# Redesigning a Helical Minibinder Against a Cupin Domain

## The target and its site

The target is a cupin domain-containing protein from Propionibacteriales; cupins are compact proteins built around a β-barrel. The sequence shown may be one domain of a longer protein.

Target sequence: MSPAATRVLDTAAPVPTAPLDPGTVLAGAPAAGSRALAAVSGVEVGVWEMTPGTATDVEVDEVFVVLSGAASVTFDDGEQVELGPGSVVRLRAGEHTTWVVHETIRKIYVA

The binder is a 71-residue helical minibinder.

Starting binder sequence: NRRLVRRRLERFLRRFRQMPAEMRRKFREFLRRNGMEGYTRHDFAKLLYRLLDEGNYEKLERYMDEVEALQ

Predicted structure:
Amino acid sequence: MSPAATRVLDTAAPVPTAPLDPGTVLAGAPAAGSRALAAVSGVEVGVWEMTPGTATDVEVDEVFVVLSGAASVTFDDGEQVELGPGSVVRLRAGEHTTWVVHETIRKIYVA
Amino acid sequence: NRRLVRRRLERFLRRFRQMPAEMRRKFREFLRRNGMEGYTRHDFAKLLYRLLDEGNYEKLERYMDEVEALQ
Repeated sequence: MSPAATRVLDTAAPVPTAPLDPGTVLAGAPAAGSRALAAVSGVEVGVWEMTPGTATDVEVDEVFVVLSGAASVTFDDGEQVELGPGSVVRLRAGEHTTWVVHETIRKIYVA
Repeated sequence: NRRLVRRRLERFLRRFRQMPAEMRRKFREFLRRNGMEGYTRHDFAKLLYRLLDEGNYEKLERYMDEVEALQ
């Protein structure tokens, strides 16, 4: 491990998760959380995790890349997308989403 | 009016992304005071949009006011 190497961001570091607000949970007992890694010109780069379960969310302007896991996301217009490693998604501020997570999803977000 | 509050929120978040590094300590203190210890900037932005969605404009505007006052 390089003691002075801050250029390579640690996307594998543990993400502290907590149970999601019961008001957003539709099934299971999902937990979620995030960890900021860097900021670039005011844009935050971080890692987010959600464990299996179903929950609603309100989104911000963001692009994310899935590192691991499996989930489906339904948007306001009824579009449903399946997510797995390598998926890249653009979220727009104020969108309502429903996340159905089958295997703990871990994603890099840029927001 | 929701549209006006949303426009203010969008403008606030553009400025918030430009927060200087020296303001980070003050922002973390703000988060701690409000029970949001450990929130990332991403987490906070999502909370603000949730407040907008719920129509809780008083709390939304109070948080925006407090953060703007740090600068």

Structures and binding outcomes alike are computed here, not measured in an experiment.

The site is mostly β-strand surface, with loop residues at its edges. It mixes acidic residues (E44, D57, E59, E62) with nonpolar ones (A36, V58, V60, A111) and a few polar or basic ones (S34, H96, K107). Binder helix 3 lies across much of it. The loop residue T40, just before that helix, meets S34, R35 and A36, while R6 and R17 on helix 1 reach target residues A93 and G42. Each variant below is compared with the template, the best design so far.

## Helix 3 near S34, H96 and E62

The first mutation is D43Y. In the template, the binder's D43 sits on helix 3 and its side chain hydrogen-bonds to target S34. It is binding to the target that is assessed for the D43Y variant, and the variant is predicted to bind far more weakly than the template, which keeps D43. Y43 makes only marginal contact with S34. The likely reason is that a bulky aromatic ring replaces a small, charged partner for the serine.

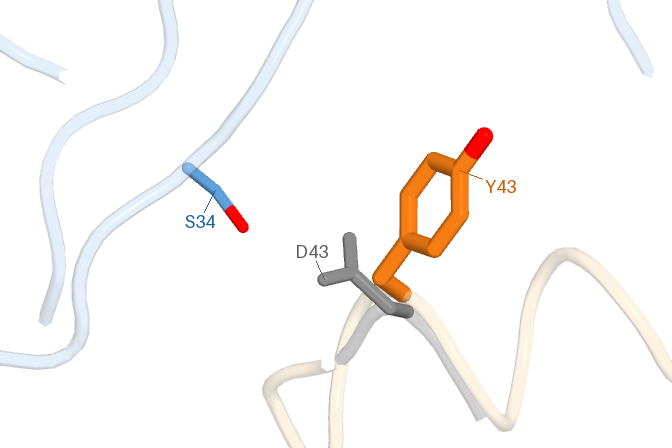
Close-up of D43Y near target residue S34, with the old side chain in gray, the new one in orange and the target's residues in blue. Only one of the repeated predictions is pictured each time, with dashes for its possible hydrogen bonds; the text goes by what most predictions agree on, which may be fewer bonds.

D53E lengthens an acidic side chain farther along helix 3. D53 packs against target V58 and H96 and hydrogen-bonds to H96. Predicted binding after D53E is weaker, so D53 stays. E53 keeps its hydrogen bond and packing with H96 but no longer packs against V58, and K46 loses its hydrogen bond to the V58 backbone. The charge is unchanged, so the added length is the likelier problem.

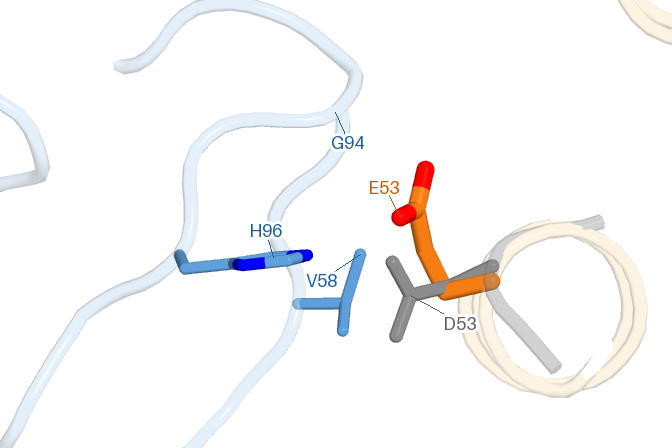
Close-up of D53E with target residues V58, G94 and H96.

H42Y replaces a histidine that packs against target E62 and Y109. H42 also hydrogen-bonds to E62 through its side chain and to E44 through its backbone. Here's the takeaway for H42Y: predicted binding improves, and Y42 enters the template. Y42 keeps the backbone bond to E44, hydrogen-bonds to both E62 and K107, and packs against W48, V60, E62, Y109 and A111. R41's backbone bond to E44 and K46's bond to the V58 backbone are lost. The larger aromatic surface probably outweighs those losses.

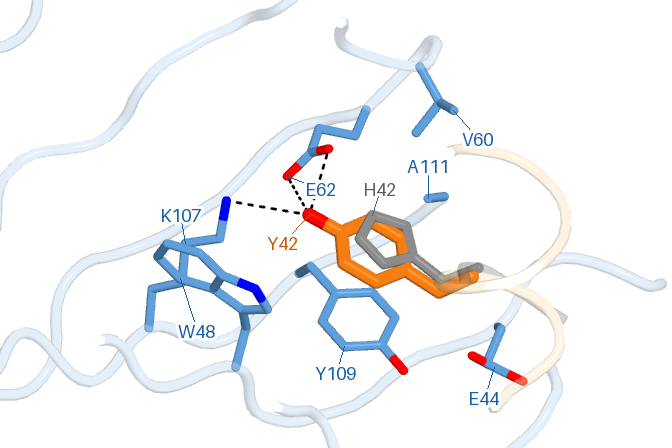
Close-up of H42Y with target residues E44, W48, V60, E62, K107, Y109 and A111.

## The G42 loop and the S34 strand

R17K is on helix 1, where R17 packs against target G42. If R17K is made, the binder is expected to bind the target about equally well; the template keeps R17. K17 packs against the same glycine. Both side chains are long and positively charged, which probably explains why the exchange matters so little.

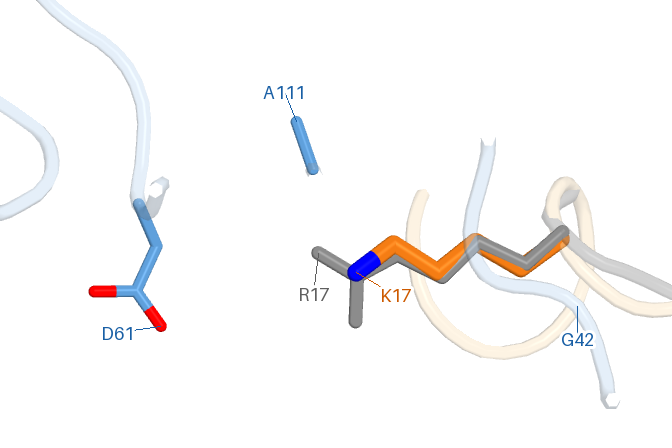
Close-up of R17K with target residues G42, D61 and A111.

T40P changes the loop residue before helix 3. T40 hydrogen-bonds to target S34 and packs against S34, R35 and A36. Assessed for binding to the target, the T40P variant is predicted to bind far more weakly than the template, and T40 remains. The model finds no reliable placement for this complex, so there are no new contacts to interpret. Proline has no hydroxyl with which to replace threonine's bond to S34, a plausible part of the problem.

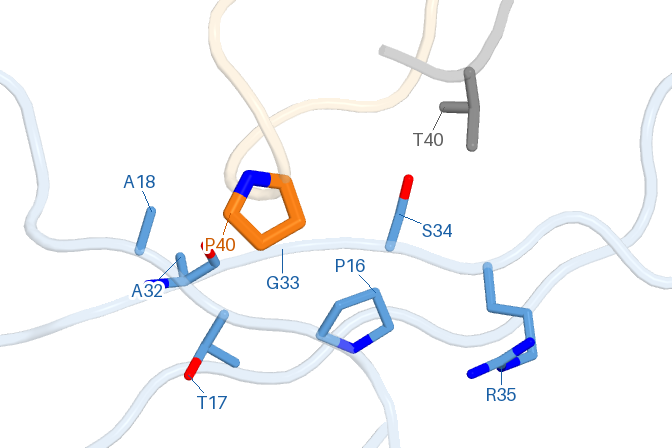
Close-up of T40P, laid onto the earlier design's pose, with target residues P16, T17, A18, A32, G33, S34 and R35.

D43E returns to the residue that hydrogen-bonds to target S34, this time keeping its negative charge. Predicted binding after D43E is about the same, and D43 is retained. E43 hydrogen-bonds to both the side chain and the backbone of S34 and also packs against it. The shared acidic group likely preserves what matters here, although the extra contacts bring no predicted gain.

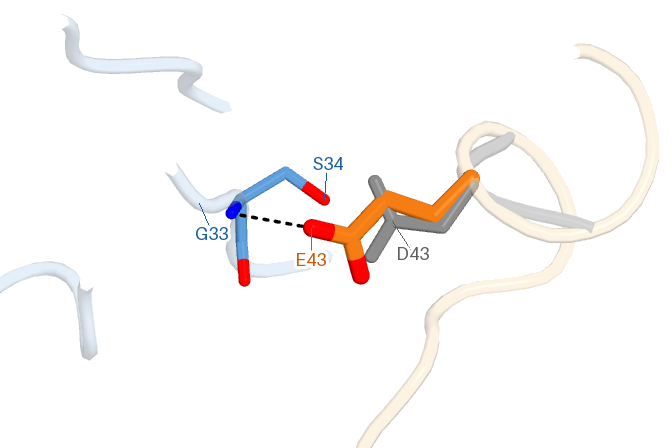
Close-up of D43E with target residues G33 and S34.

R41K sits at the start of helix 3, where R41 forms a salt bridge with target E44. Here's the takeaway for R41K: predicted binding holds roughly steady, and R41 stays in the template. K41 has only slight contact with G42 and E44, without a defined salt bridge. The retained positive charge near E44 may be enough to compensate.

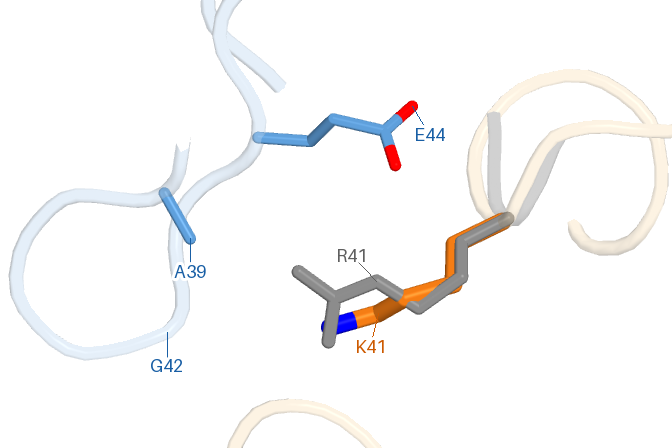
Close-up of R41K with target residues A39, G42 and E44.

## Around E62, A36 and H96

Y42E puts an acid where Y42 packs against target W48, V60, E62, Y109 and A111. Y42 also hydrogen-bonds to E62 and K107, and its backbone bonds to E44. If Y42E is made, the binder is expected to bind the target far worse, so Y42 stays. No trustworthy arrangement of the complex emerges. Glutamate removes the aromatic ring and places a negative charge near E62, a likely source of repulsion.

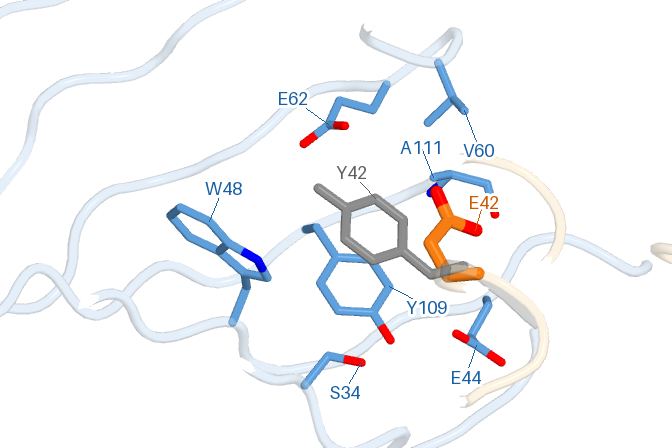
Close-up of Y42E, laid onto the earlier design's pose, with target residues S34, E44, W48, V60, E62, Y109 and A111.

T40Y tests a large aromatic residue where T40 bonds to target S34 and packs against S34, R35 and A36. The T40Y variant, assessed for binding to the target, is predicted to bind far more weakly than the template, which keeps T40. Y40 packs only against A36. Nearby, R41 exchanges its salt bridge with E44 for a backbone hydrogen bond to E44 and a side-chain bond to the A111 backbone. Tyrosine is probably too bulky to take over threonine's contacts.

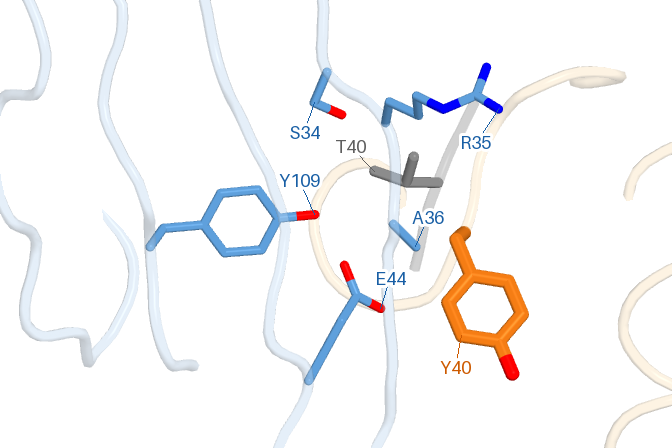
Close-up of T40Y with target residues S34, R35, A36, E44 and Y109.

D53S shortens the side chain that packs against target V58 and H96 and hydrogen-bonds to H96. Predicted binding after D53S is about the same, and D53 is kept. S53 has only slight contact with V58 and H96. Losing the charge and the hydrogen bond therefore costs little by this prediction, which suggests that a small side chain is tolerated here even when it contributes little.

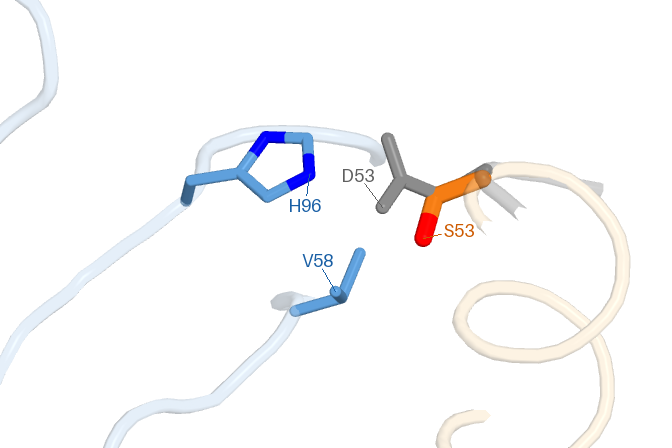
Close-up of D53S with target residues V58 and H96.

## Near V60 and S34, and on helix 1

A45K is on helix 3, where A45 makes only slight contact with target V60. Here's the takeaway for A45K: predicted binding improves, and K45 joins Y42 in the template. K45 makes slight contact with V60 and A111, while R50 loses a salt bridge with target D57. These contacts do not account for the gain. A general attraction between the added positive charge and this acidic site is possible, but unproven.

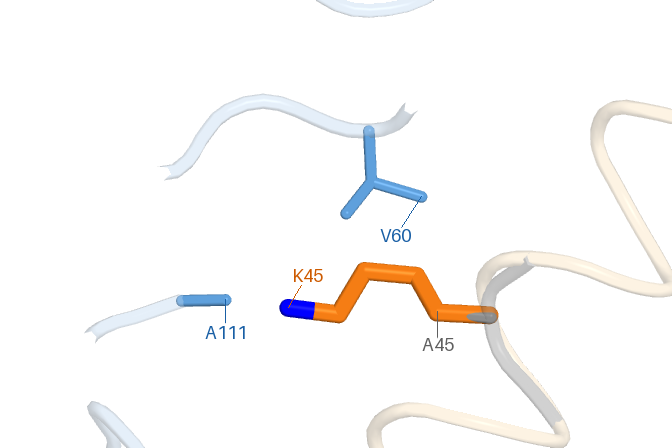
Close-up of A45K with target residues V60 and A111.

D43E is now made with K45 present; D43 still hydrogen-bonds to target S34. If D43E is made, the binder is expected to bind the target about equally well, and the template again keeps D43. E43 bonds to the side chain and backbone of S34 and packs against it, as it did without K45. The acidic group again appears to matter more than its exact reach.

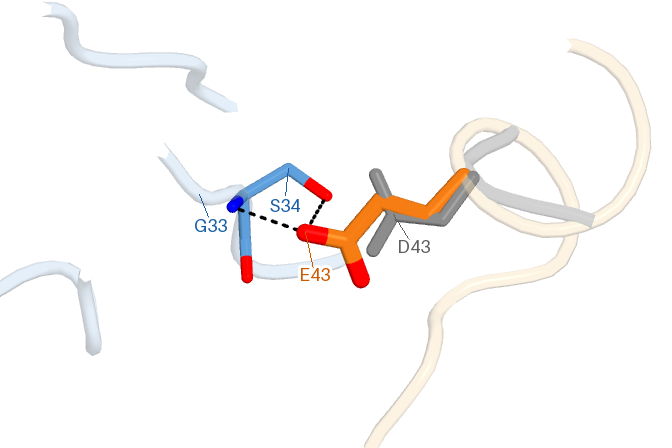
Close-up of D43E, made with K45 present, with target residues G33 and S34.

T40P is also made in the K45 background, where T40 retains its hydrogen bond to target S34 and its packing against S34, R35 and A36. Assessed for binding to the target, this variant is predicted to bind far more weakly than the template, so T40 stays. Once more, the model yields no dependable pose. The missing hydroxyl remains a reasonable partial explanation, and K45 does not rescue the change.

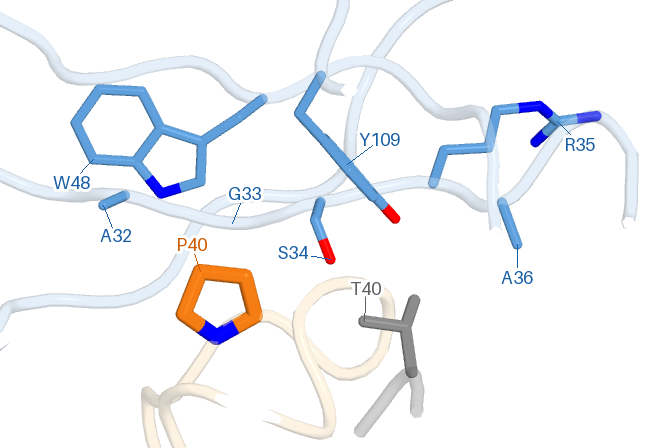
Close-up of T40P, made with K45 present and laid onto the earlier design's pose, with target residues A32, G33, S34, R35, A36, W48 and Y109.

F16L is on helix 1, at a position with no lasting contact with the target. Predicted binding after F16L is about the same, and F16 remains. L16 does not touch the target either. Both residues are nonpolar, so the exchange probably disturbs little within the binder.

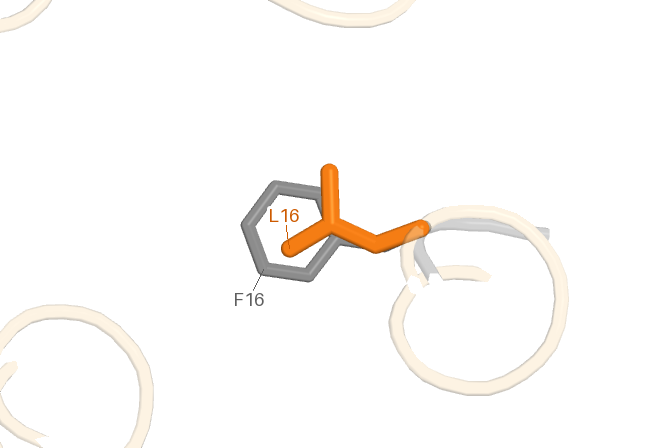
Close-up of F16L, where no target residue is close enough to be drawn.

## V60, A93 and the strand around E62

Y49N replaces a helix 3 tyrosine that packs against target V60 and A93. Here's the takeaway for Y49N: predicted binding deteriorates, and Y49 is kept. N49 still packs against V60 but not A93, while R50 gains a salt bridge with D57. That added salt bridge does not make up the difference. A small, polar side chain likely covers this nonpolar patch less well than an aromatic ring.

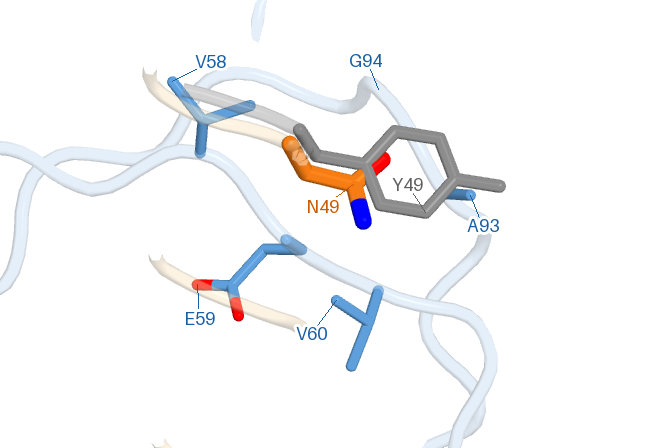
Close-up of Y49N with target residues V58, E59, V60, A93 and G94.

K45F replaces the lysine that makes slight contact with target V60 and A111. If K45F is made, the binder is expected to bind the target worse, so K45 stays. F45 has only slight contact with V60, although R41 now packs against E44 and hydrogen-bonds to the A111 backbone. The loss of positive charge is a possible cause, and the aromatic ring finds no substantial new surface.

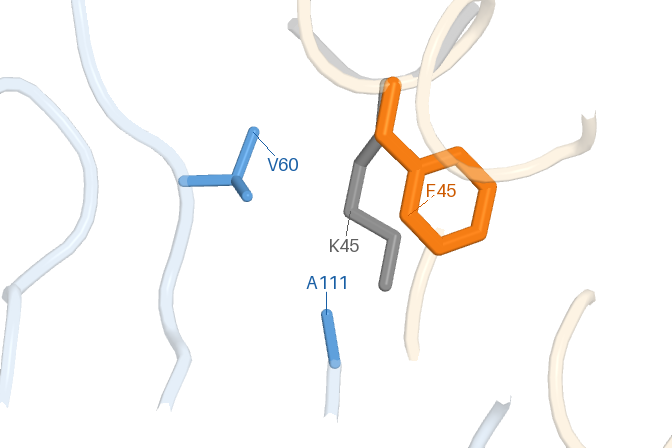
Close-up of K45F with target residues V60 and A111.

Y42A cuts back the side chain that packs against target W48, V60, E62, Y109 and A111 and hydrogen-bonds to E62 and K107. Assessed for binding to the target, the Y42A variant is predicted to bind far more weakly than the template, which retains Y42. A42 keeps the backbone bond to E44 but packs only against Y109. The backbone bond alone is evidently not enough in the model; the missing side-chain bulk and polarity likely matter.

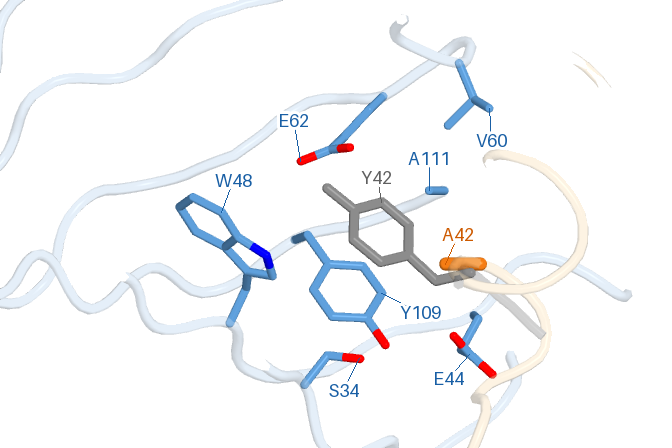
Close-up of Y42A with target residues S34, E44, W48, V60, E62, Y109 and A111.

Y49F removes only the hydroxyl from the tyrosine that packs against target V60 and A93. Predicted binding after Y49F is about the same, and Y49 stays. F49 packs against both residues, and R50 gains a salt bridge with D57. The aromatic ring, rather than the hydroxyl, probably does the main work here.

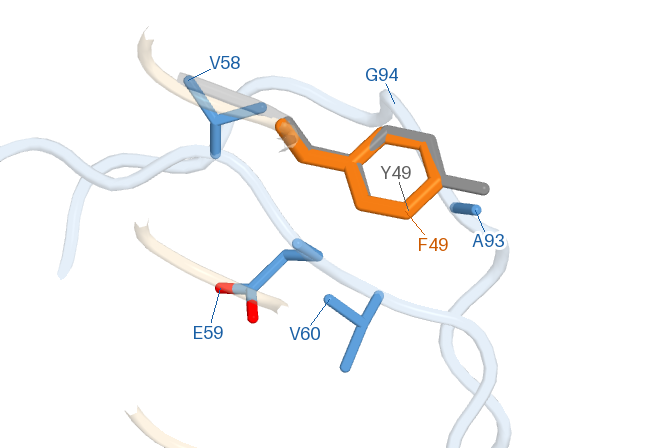
Close-up of Y49F with target residues V58, E59, V60, A93 and G94.

Y42R places a long, positively charged side chain where Y42 packs against target W48, V60, E62, Y109 and A111 and bonds to E62 and K107. Here's the takeaway for Y42R: predicted binding holds roughly steady, and Y42 is retained. R42 forms a salt bridge with E62, packs against E62, Y109 and A111, and keeps the backbone bond to E44. It also lies near the like-charged K107, and T40's hydrogen bond moves from S34 to E44. Attraction to E62 probably offsets the lost aromatic contacts.

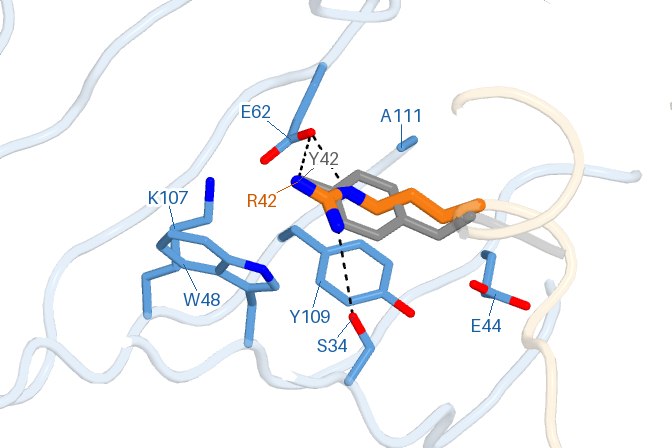
Close-up of Y42R with target residues S34, E44, W48, E62, K107, Y109 and A111.

## The complete interface

The best design carries two mutations from the start, H42Y and A45K, and is predicted to bind far more strongly than the starting binder.

Final binder sequence: NRRLVRRRLERFLRRFRQMPAEMRRKFREFLRRNGMEGYTRYDFKKLLYRLLDEGNYEKLERYMDEVEALQ

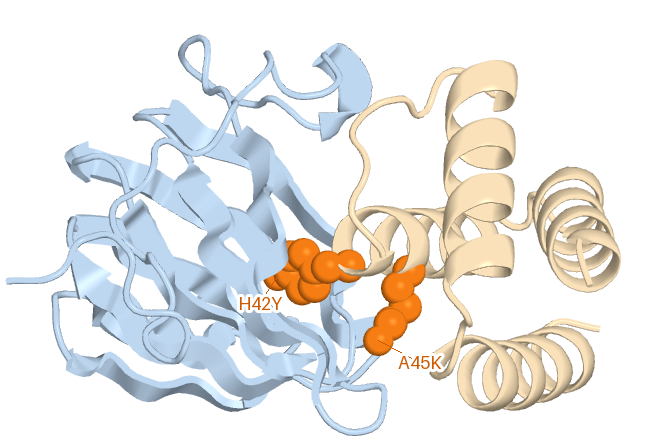
The whole final complex, with the target in pale blue, the binder in pale orange and the side chains that differ from the start as orange spheres.

## What this target wants from a binder

The predictions favor a large side chain at binder position 42 that can both cover the nonpolar surface around Y109 and A111 and satisfy E62. Tyrosine does this with its ring and hydrogen bonds; arginine does about as well with a salt bridge. Alanine is too small, and glutamate brings the wrong charge toward E62.

Beside S34, threonine is the favored choice at position 40, while proline and tyrosine are both costly. At 43, an acid of either length serves, but tyrosine does not. Position 49 calls for an aromatic ring against V60 and A93, with or without a hydroxyl; asparagine falls short.

Lysine at 45 is favored over both alanine and phenylalanine. Positive charge is a plausible reason, but the contacts do not establish it. At 41 and 17, arginine and lysine are interchangeable in the predictions. Position 53 accepts aspartate or serine but not the longer glutamate, though glutamate was assessed before Y42 and K45 were present, so that comparison is less direct.

R6, which bonds to the A93 backbone, and K46, which forms salt bridges with D57 and E59, are also part of the interface. Neither is varied here, so their importance remains open. Overall, the predictions favor positive or hydrogen-bonding groups near the target's acids, aromatic cover over its nonpolar patches, and a compact polar residue in the loop beside S34.